Side-chain changes in a nanobody designed against a nuclear transport factor 2 family protein

The target was a nuclear transport factor 2 family protein from Pseudomonadota, possibly one domain of a longer chain. Its site was a mostly helical surface, and the binder was a nanobody, numbered sequentially along its chain.

Target sequence: MQNLPPVLVAYFDAANTQNVDAFVACFTPDAQVKDENSIHQGHENIAIWNRGVNKKYNCMHVVKSWDQTNGGADAGVEVSGTFPGSPVNLTFRFTLLDDKISALEIG

Starting nanobody: QVQLVESGGGLVRTGGSLRLSCAASGSISDIHWTKWYRQAPGLQREWIATILSSGSTLYASSVEGRFTGSRENEETVYLYLNNLEPEDTAVYYCEVFDLDDEAKYWGQGTQVTVSS

Predicted structure:
């Protein structure tokens, strides 16, 4: 099947609608997000990060491509927002555990 | 500041049930979550459940199927403990994370004792 795993569909939908509860619900409780030089560990820190990004940049995400990996998925994502150089293409590297995101690295 | 009171603990026999509550007071943001933890003597505090602002719940595998969390309202959540075993004996704590404060608040704990 060519479609993104359901949890990742939910991830991008929550990100694009700025729904912090739905966003966090996509992650395992101890999940880690690595974004630039910052690591956000656990639901609380992920929520703080997500709301901060929503407030500062008002981002929209368009998945352009993705590949299944051993343990997750890598997605090529066009991210637009109010930051200099928008839009930008970034790779979202997801690790999945029990149909939830246990790790995400954006770069 | 958020202040929390847990209640509903007690002594119960194996197979019994209890309902714990976590009541919050003070200024609470629209996005806040309640987590339940427990701590048995000599052990580290163990996360057991998270109740999100929406009412959506997440559980540790050790309690899934036996414990049920629910949100009564913005200030009060419940944790239903069913089919209790002696291994469930612990002090149960609620923690509220308030997104606007970017802070966690803890209650004093409520003791649950399950006799064999």
């Amino acid at each position: 099947m060519q479609n993104l795993p359901p949890v990742l569909v939910a991830y991008f939908d929550a990100a694009n609608t700025q729904n912090v509860d739905a966003f966090v619900a996509c992650f395992t409780p101890d999940a880690q997000v690595k974004d630039e030089n910052s690591i956000h560990q656990g639901h609380e820190n992920i929520a703080i990060w997500n709301r901060g990004v929503n407030k500062k940049y008002n981002c929209m995400h368009v998945v352009k491509s993705w590949d299944q990996t051993n343990g997750g998925a890598d997605a090529g994502v066009e991210v637009s927002g109010t930051f200099p150089g928008s839009p930008v293409n970034l790779t979202f590297r997801f690790t999945l555990l029990d149909d939830k995101i246990s790790a995400l690295e954006i770069g | 500041q958020v202040q929390l009171v847990e209640s509903g603990g007690g002594l119960v026999r194996t197979g019994g049930s209890l309902r714990l509550s976590c009541a919050a007071s003070g200024s609470i943001s629209d996005i806040h979550w309640t987590k339940w933890y427990r701590q048995a003597p000599g052990l580290q505090r163990e996360w057991i459940a998270t109740i999100l602002s929406s009412g959506s719940t997440l559980y540790a595998s050790s309690v899934e199927g036996r414990f049920t969390g629910s949100r009564e309202n913005e200030e009060t959540v419940y944790l239903y403990l069913n089919n209790l075993e002696p291994e469930d004996t612990a002090v149960y704590y609620c923690e509220v994370f308030d997104l606007d404060d970017e802070a966690k608040y803890w209650g004093q704990g409520t003791q649950v004792t399950v006799s064999s």

The target's helices supplied charged Asp21, Glu44 and Arg51, nonpolar Val20, Val24, Ala25, Ala47 and Ile48, and His43; a loop added Pro29. Binding was never measured, and all structures and outcomes here were computed predictions. Each variant was made from, and compared with, the best design so far, called the parent. Every change was in the nanobody.

1. Lys35Arg in CDR1 replaced a lysine salt-bridged to target Glu44, and Asp101Thr in CDR3 replaced a residue without steady contact. With both in place, the binder was predicted to roughly match the parent, which was retained. Arg35 kept the bridge and binder Lys104 gained one to Glu44, but binder Ser54 lost a hydrogen bond to target Asp21. These shifts may have cancelled.

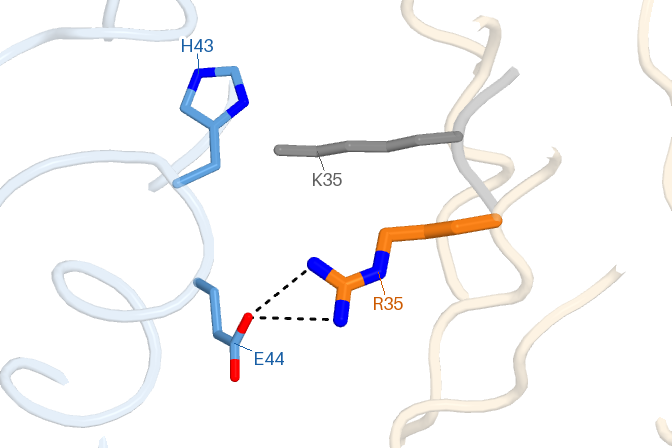
Lys35Arg beside target His43 and Glu44, with the old side chain gray, the new one orange and target residues blue. These views use one predicted model apiece and draw its polar contacts as dashes; the discussion ignores those that don't recur across predictions.

2. Ile31Val in CDR1 was combined with Leu52Gly and Ser54Thr in CDR2. The old residues had, respectively, packed on target Val20, packed on Ala25 and hydrogen-bonded to Asp21. Modelled binding moved downward relative to the parent. No reliable pose emerged; trimming two nonpolar side chains may have cost packing.

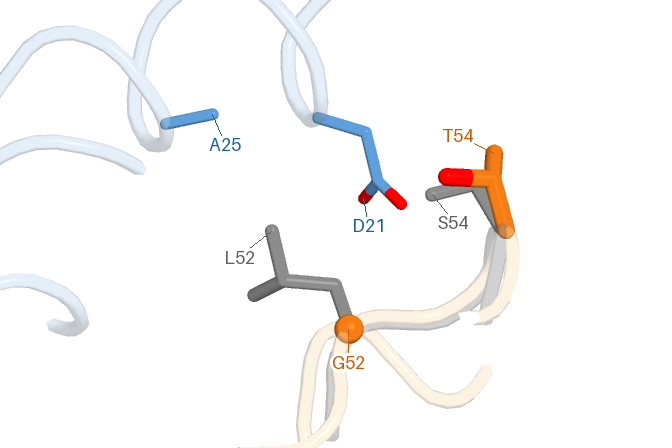
Ser54Thr and Leu52Gly, superposed on the parent's pose, with target Asp21 and Ala25.

3. Ile31Lys, Lys35Arg and Ser54Asp altered the residues touching target Val20, Glu44 and Asp21, respectively. The changes were predicted to help binding greatly, and this variant became the parent. Lys31 only grazed target Arg51, while Arg35 and Lys104 both bridged to Glu44. Asp54 kept the backbone hydrogen bond to Asp21 and packed against it despite their like charges. Binder Leu52 shifted from Ala25 to Asp21, and binder Glu95 was no longer close to Glu44. Since Lys35Arg had brought similar rearrangements without benefit in variant 1, the other changes probably contributed, although the contacts did not show how.

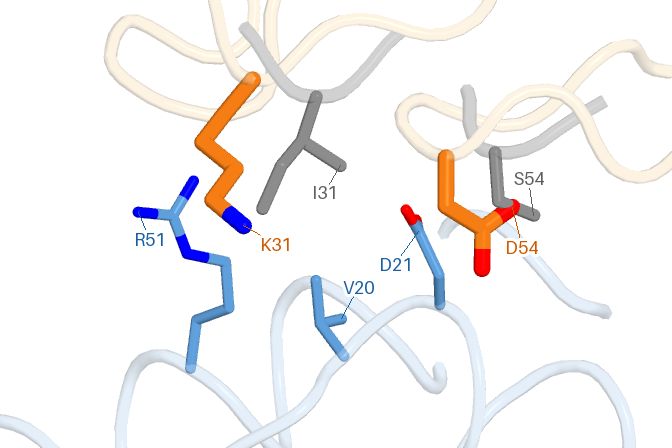
Ser54Asp and Ile31Lys with target Val20, Asp21 and Arg51.

4. Leu52Gln replaced the leucine against target Asp21, and Asp100Thr removed a CDR3 salt bridge to target Arg51. The binder was expected to hold the target far more loosely than the parent did. It could not be placed with confidence. Lost nonpolar packing, lost charge pairing or both could have been responsible.

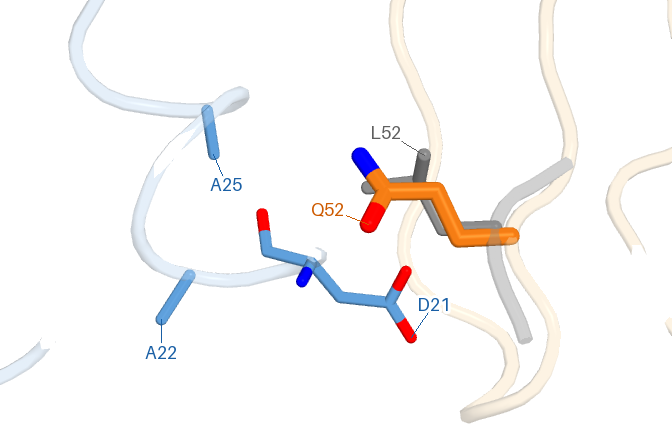
Leu52Gln, superposed on the parent's pose, with target Asp21, Ala22 and Ala25.

5. Ser53Tyr, Asp54Lys and Leu58Asn all fell in CDR2, where Ser53 and Asp54 made backbone hydrogen bonds to target Asp21 and Leu58 packed on Ala25. In the prediction, this binder fell far short of the parent and had no dependable pose. Lysine might have complemented Asp21, but longer side chains could have crowded the backbone's approach, and asparagine offered Ala25 less nonpolar surface.

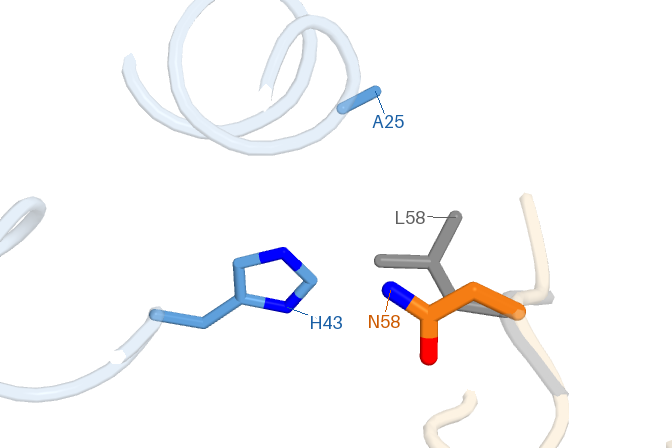
Leu58Asn, superposed on the parent's pose, with target Ala25 and His43.

6. Arg35Ser, Leu52Tyr and Leu99Ile changed the bridge to target Glu44, the packing on Asp21, and a CDR3 leucine that touched Val20 and Arg51 and hydrogen-bonded to Arg51 through the backbone. Computed binding dropped steeply. The pose was uncertain, but serine lacked the charge and reach to bridge to Glu44, one plausible cause among three.

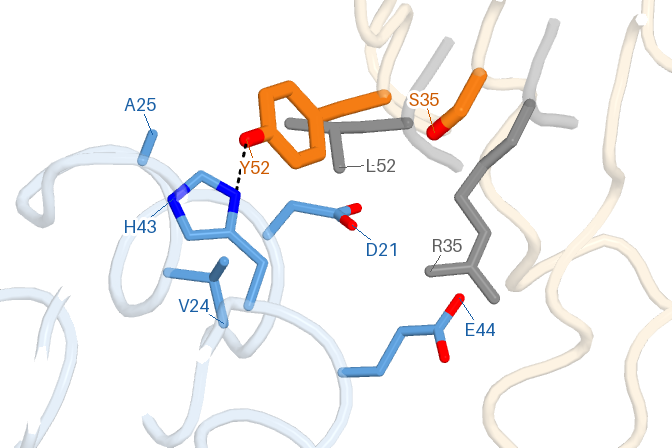
Leu52Tyr and Arg35Ser with target Asp21, Val24, Ala25, His43 and Glu44.

7. Leu99Tyr, Glu102Trp and Lys104Phe put aromatic rings into CDR3. Leu99 had lain against target Val20 and Arg51, Glu102 against Ile48, and Lys104 had bridged to Glu44. The set was predicted to hurt binding severely. No arrangement was trustworthy; the rings may have been too bulky, and phenylalanine could not pair with a carboxylate.

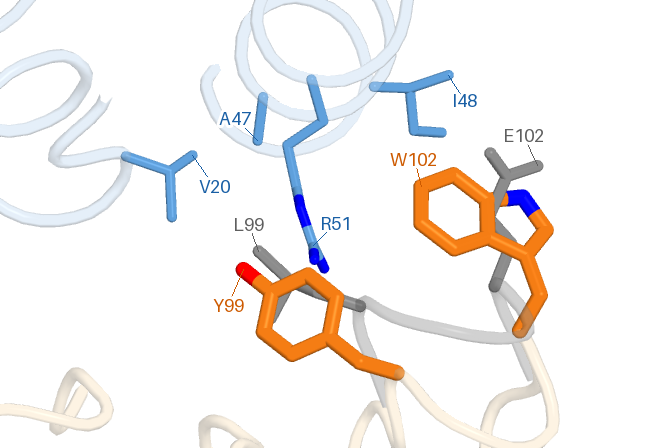
Leu99Tyr and Glu102Trp, superposed on the parent's pose, with target Val20, Ala47, Ile48 and Arg51.

8. Leu52Tyr and Asp100Thr again altered the packing on target Asp21 and the bridge to Arg51. The modelled hold was much looser than the parent's, with no settled pose. Variant 4 had shared Asp100Thr, which suggested that the bridge mattered, but both variants also lacked Leu52.

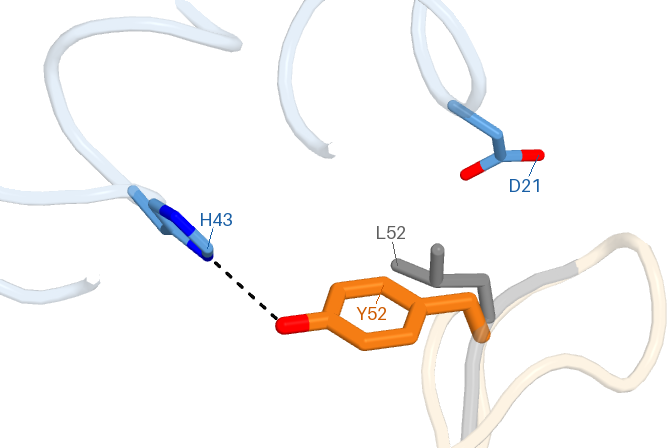
Leu52Tyr with target Asp21 and His43.

9. Asp54Asn neutralized a side chain beside target Asp21, and Phe97Pro replaced a CDR3 ring lying on Glu44 and Ile48. With these in place, the binder was predicted to underperform the parent badly. Its position was unresolved. Proline removed the aromatic surface and may also have distorted the loop.

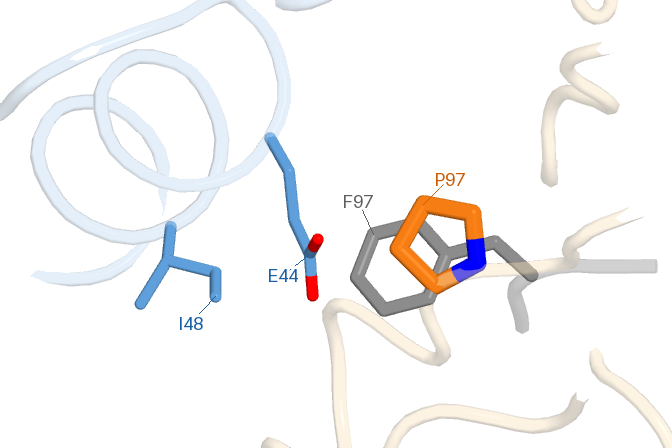
Phe97Pro with target Glu44 and Ile48.

10. Asp101Thr and Ala103Lys changed two CDR3 residues that had no steady contact with the target. Modelled binding moved upward, and the variant became the parent. Neither new residue made steady contact, so the explanation was presumably indirect. The added net positive charge may have suited a site bearing Asp21 and Glu44, or the loop's shape may have benefited.

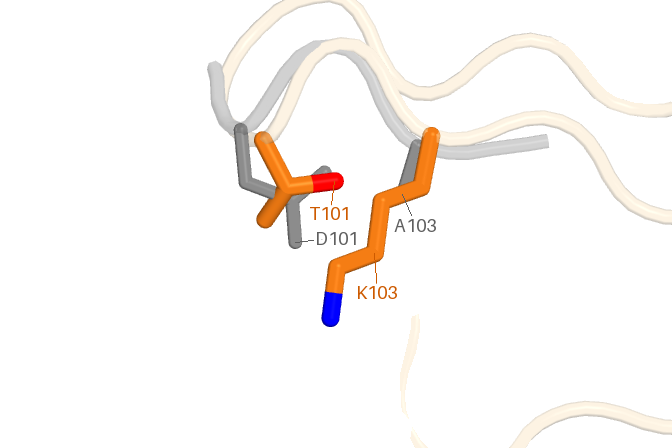
Asp101Thr and Ala103Lys, with no target residue near enough to draw.

11. Thr57Val in CDR2 and Glu95Ser in CDR3 also replaced residues without steady contacts. The pair was predicted to help binding and was carried forward in the new parent. Again, no contact accounted for the result. Glu95 had been near target Glu44 in the starting design, so removing its charge might have eased some remaining repulsion.

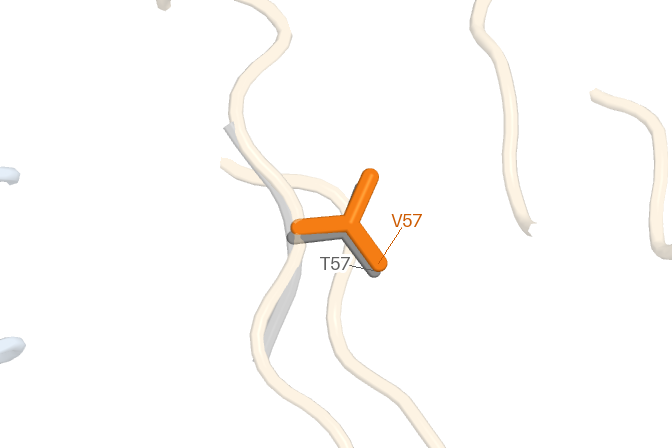
Thr57Val, with no target residue near enough to draw.

12. Asp54Val, Leu58Glu and Leu99Val replaced residues against target Asp21, Ala25 and Arg51, respectively. The binder was expected to hold on far more loosely than the parent, and no convincing pose was found. Glutamate was probably a poor partner for alanine's methyl group, while the branched valines may have disturbed both backbone hydrogen bonds.

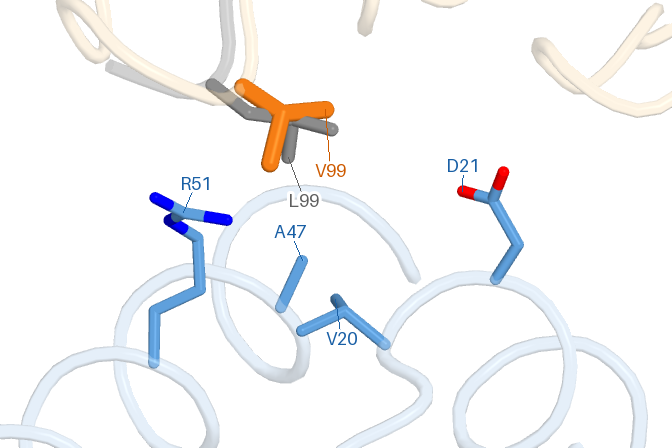
Leu99Val with target Val20, Asp21, Ala47 and Arg51.

13. Lys31Leu replaced a lysine that just brushed target Arg51, and Lys104Arg replaced one that packed on and bridged to Glu44. The prediction put this binder well below the parent, without a reliable pose. Arginine preserved the charge, so its different shape, or the charge lost at position 31, may have mattered.

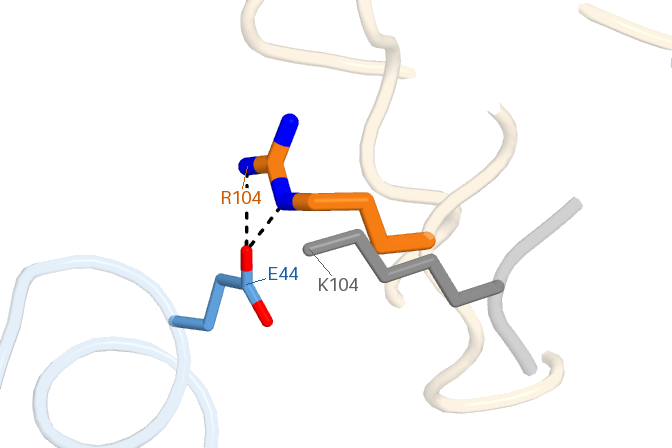
Lys104Arg with target Glu44.

14. Arg35Val replaced a salt-bridge partner of target Glu44, and Leu99Asn replaced the leucine against Arg51. Computed binding fell sharply. Val35 scarcely reached Glu44. Asn99 kept the backbone bond and packing and added a hydrogen bond to Arg51, whose salt bridge passed from binder Asp100 to Glu102. The new bond probably could not repay the lost Glu44 bridge.

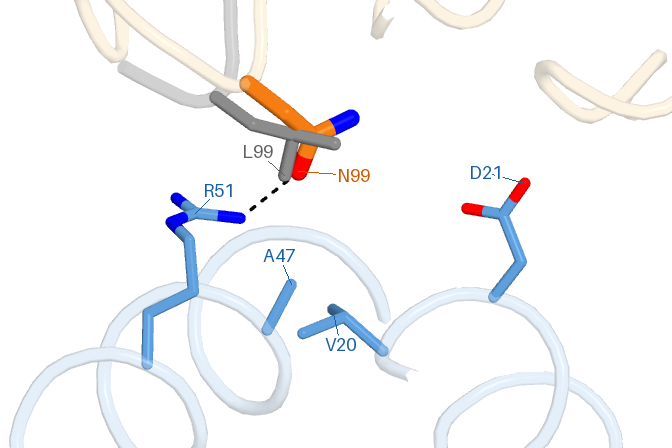
Leu99Asn with target Val20, Asp21, Ala47 and Arg51.

15. Asp54Asn, beside target Asp21, was paired with Phe97Trp, on Glu44 and Ile48. The changes were predicted to be very harmful to binding. Asn54 kept its contacts without the like-charge clash, and Trp97 additionally reached target Ala47, but binder Lys104 no longer packed on Glu44. The larger ring may have crowded that region, although Asp54Asn, shared with variant 9, could equally have been the cause.

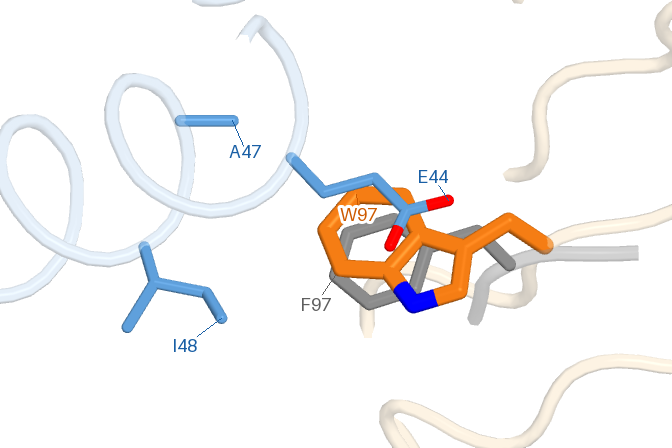
Phe97Trp with target Glu44, Ala47 and Ile48.

16. Ser53Arg replaced a serine hydrogen-bonded to target Asp21, and Lys104Arg a lysine bridged to Glu44. The modelled grip was far weaker than the parent's. Arg104 preserved the lysine's contacts. Arg53 gained a salt bridge to Asp21 but approached the like-charged target Arg51, and binder Asp54 lost its backbone bond and packing with Asp21. These costs may have outweighed the bridge, though Lys104Arg, also present in variant 13, remained suspect.

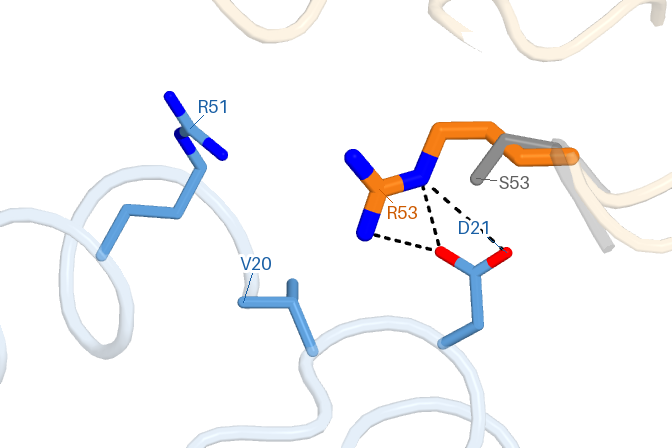
Ser53Arg with target Val20, Asp21 and Arg51.

17. Arg35Gly removed a side chain bridged to target Glu44, and Leu99Gln changed the residue against Arg51. This binder was predicted to trail the parent by a wide margin. Gly35 made no steady contact. Gln99 still packed on Arg51 but traded the backbone bond for a hydrogen bond to target Asp21. As in variants 6 and 14, losing Arg35 was a likely cause, inseparable from losing Leu99.

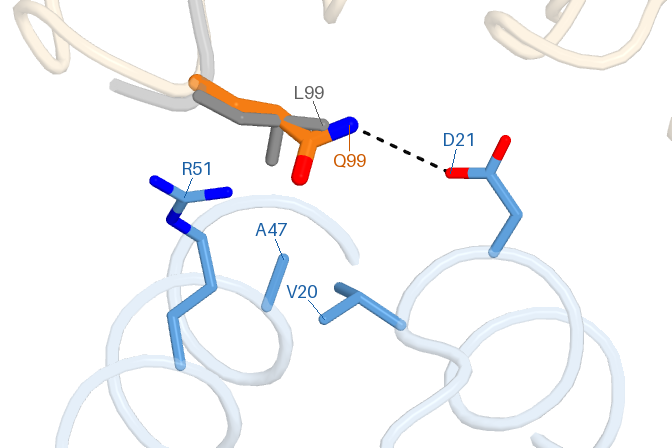
Leu99Gln with target Val20, Asp21, Ala47 and Arg51.

18. Phe97Met replaced the ring on target Glu44 and Ile48, and Asp100Ser replaced the salt-bridge partner of Arg51. Modelled binding moved far downward. Met97 packed only on Ile48, and Ser100 hardly touched Arg51. The loss of both a flat packing surface and a charge pair probably explained the decline.

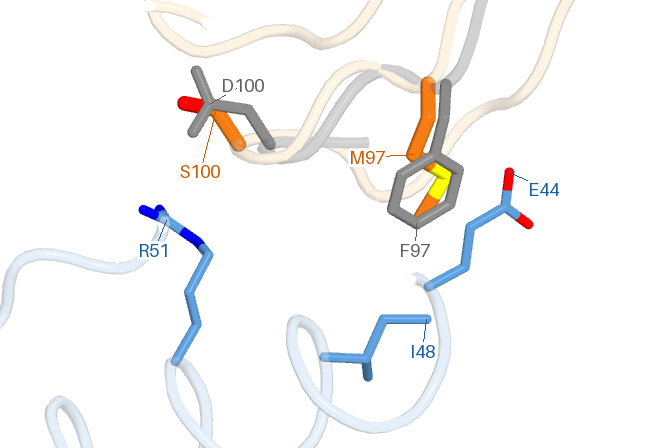
Phe97Met and Asp100Ser with target Glu44, Ile48 and Arg51.

Variant 11 was the best design overall, predicted to bind far better than the start and with a confidently modelled interface. It carried Ile31Lys, Lys35Arg, Ser54Asp, Thr57Val, Glu95Ser, Asp101Thr and Ala103Lys.

Final nanobody: QVQLVESGGGLVRTGGSLRLSCAASGSISDKHWTRWYRQAPGLQREWIATILSDGSVLYASSVEGRFTGSRENEETVYLYLNNLEPEDTAVYYCSVFDLDTEKKYWGQGTQVTVSS

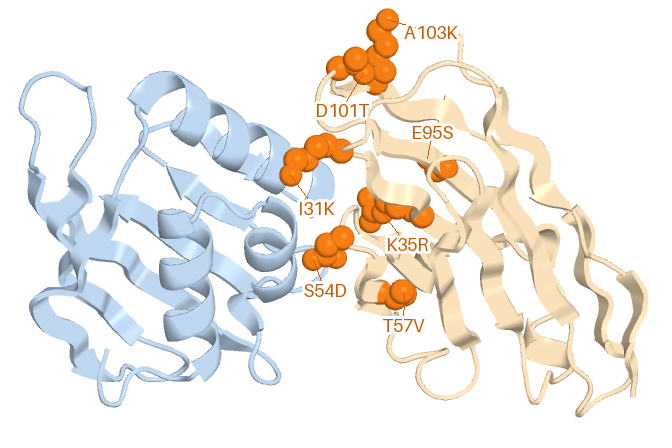
The whole final complex, with the target pale blue, the binder pale orange and side chains differing from the start as orange spheres.

The predictions favored a binder that engaged three charged target residues, although no change was tested alone. Glu44 took two positive partners, Arg35 and Lys104. Arg51 took a carboxylate from Asp100, plus packing and a backbone hydrogen bond from Leu99. Asp21 took hydrogen bonds from Trp33 and the short CDR2 residues Ser53 and Asp54, with Leu52 packed alongside.

Around these, the favored design supplied aromatic and nonpolar surfaces: Trp33 on target Val24, His43, Glu44 and Ala47, framework Trp47 on Pro29, Leu58 on Ala25, and Phe97 on Glu44 and Ile48, which Glu102 also touched. Neither tryptophan was varied. Outside the steady contacts, less negative charge in CDR3 accompanied better predicted binding.

The predictions disfavored variants with small neutral residues at binder positions 35 or 100, long or bulky ones at 53, or replacements for Leu52, Asp54, Leu58, Phe97, Leu99 or Lys104. Even a new salt bridge or hydrogen bond gave no predicted advantage in variants that gave up established contacts.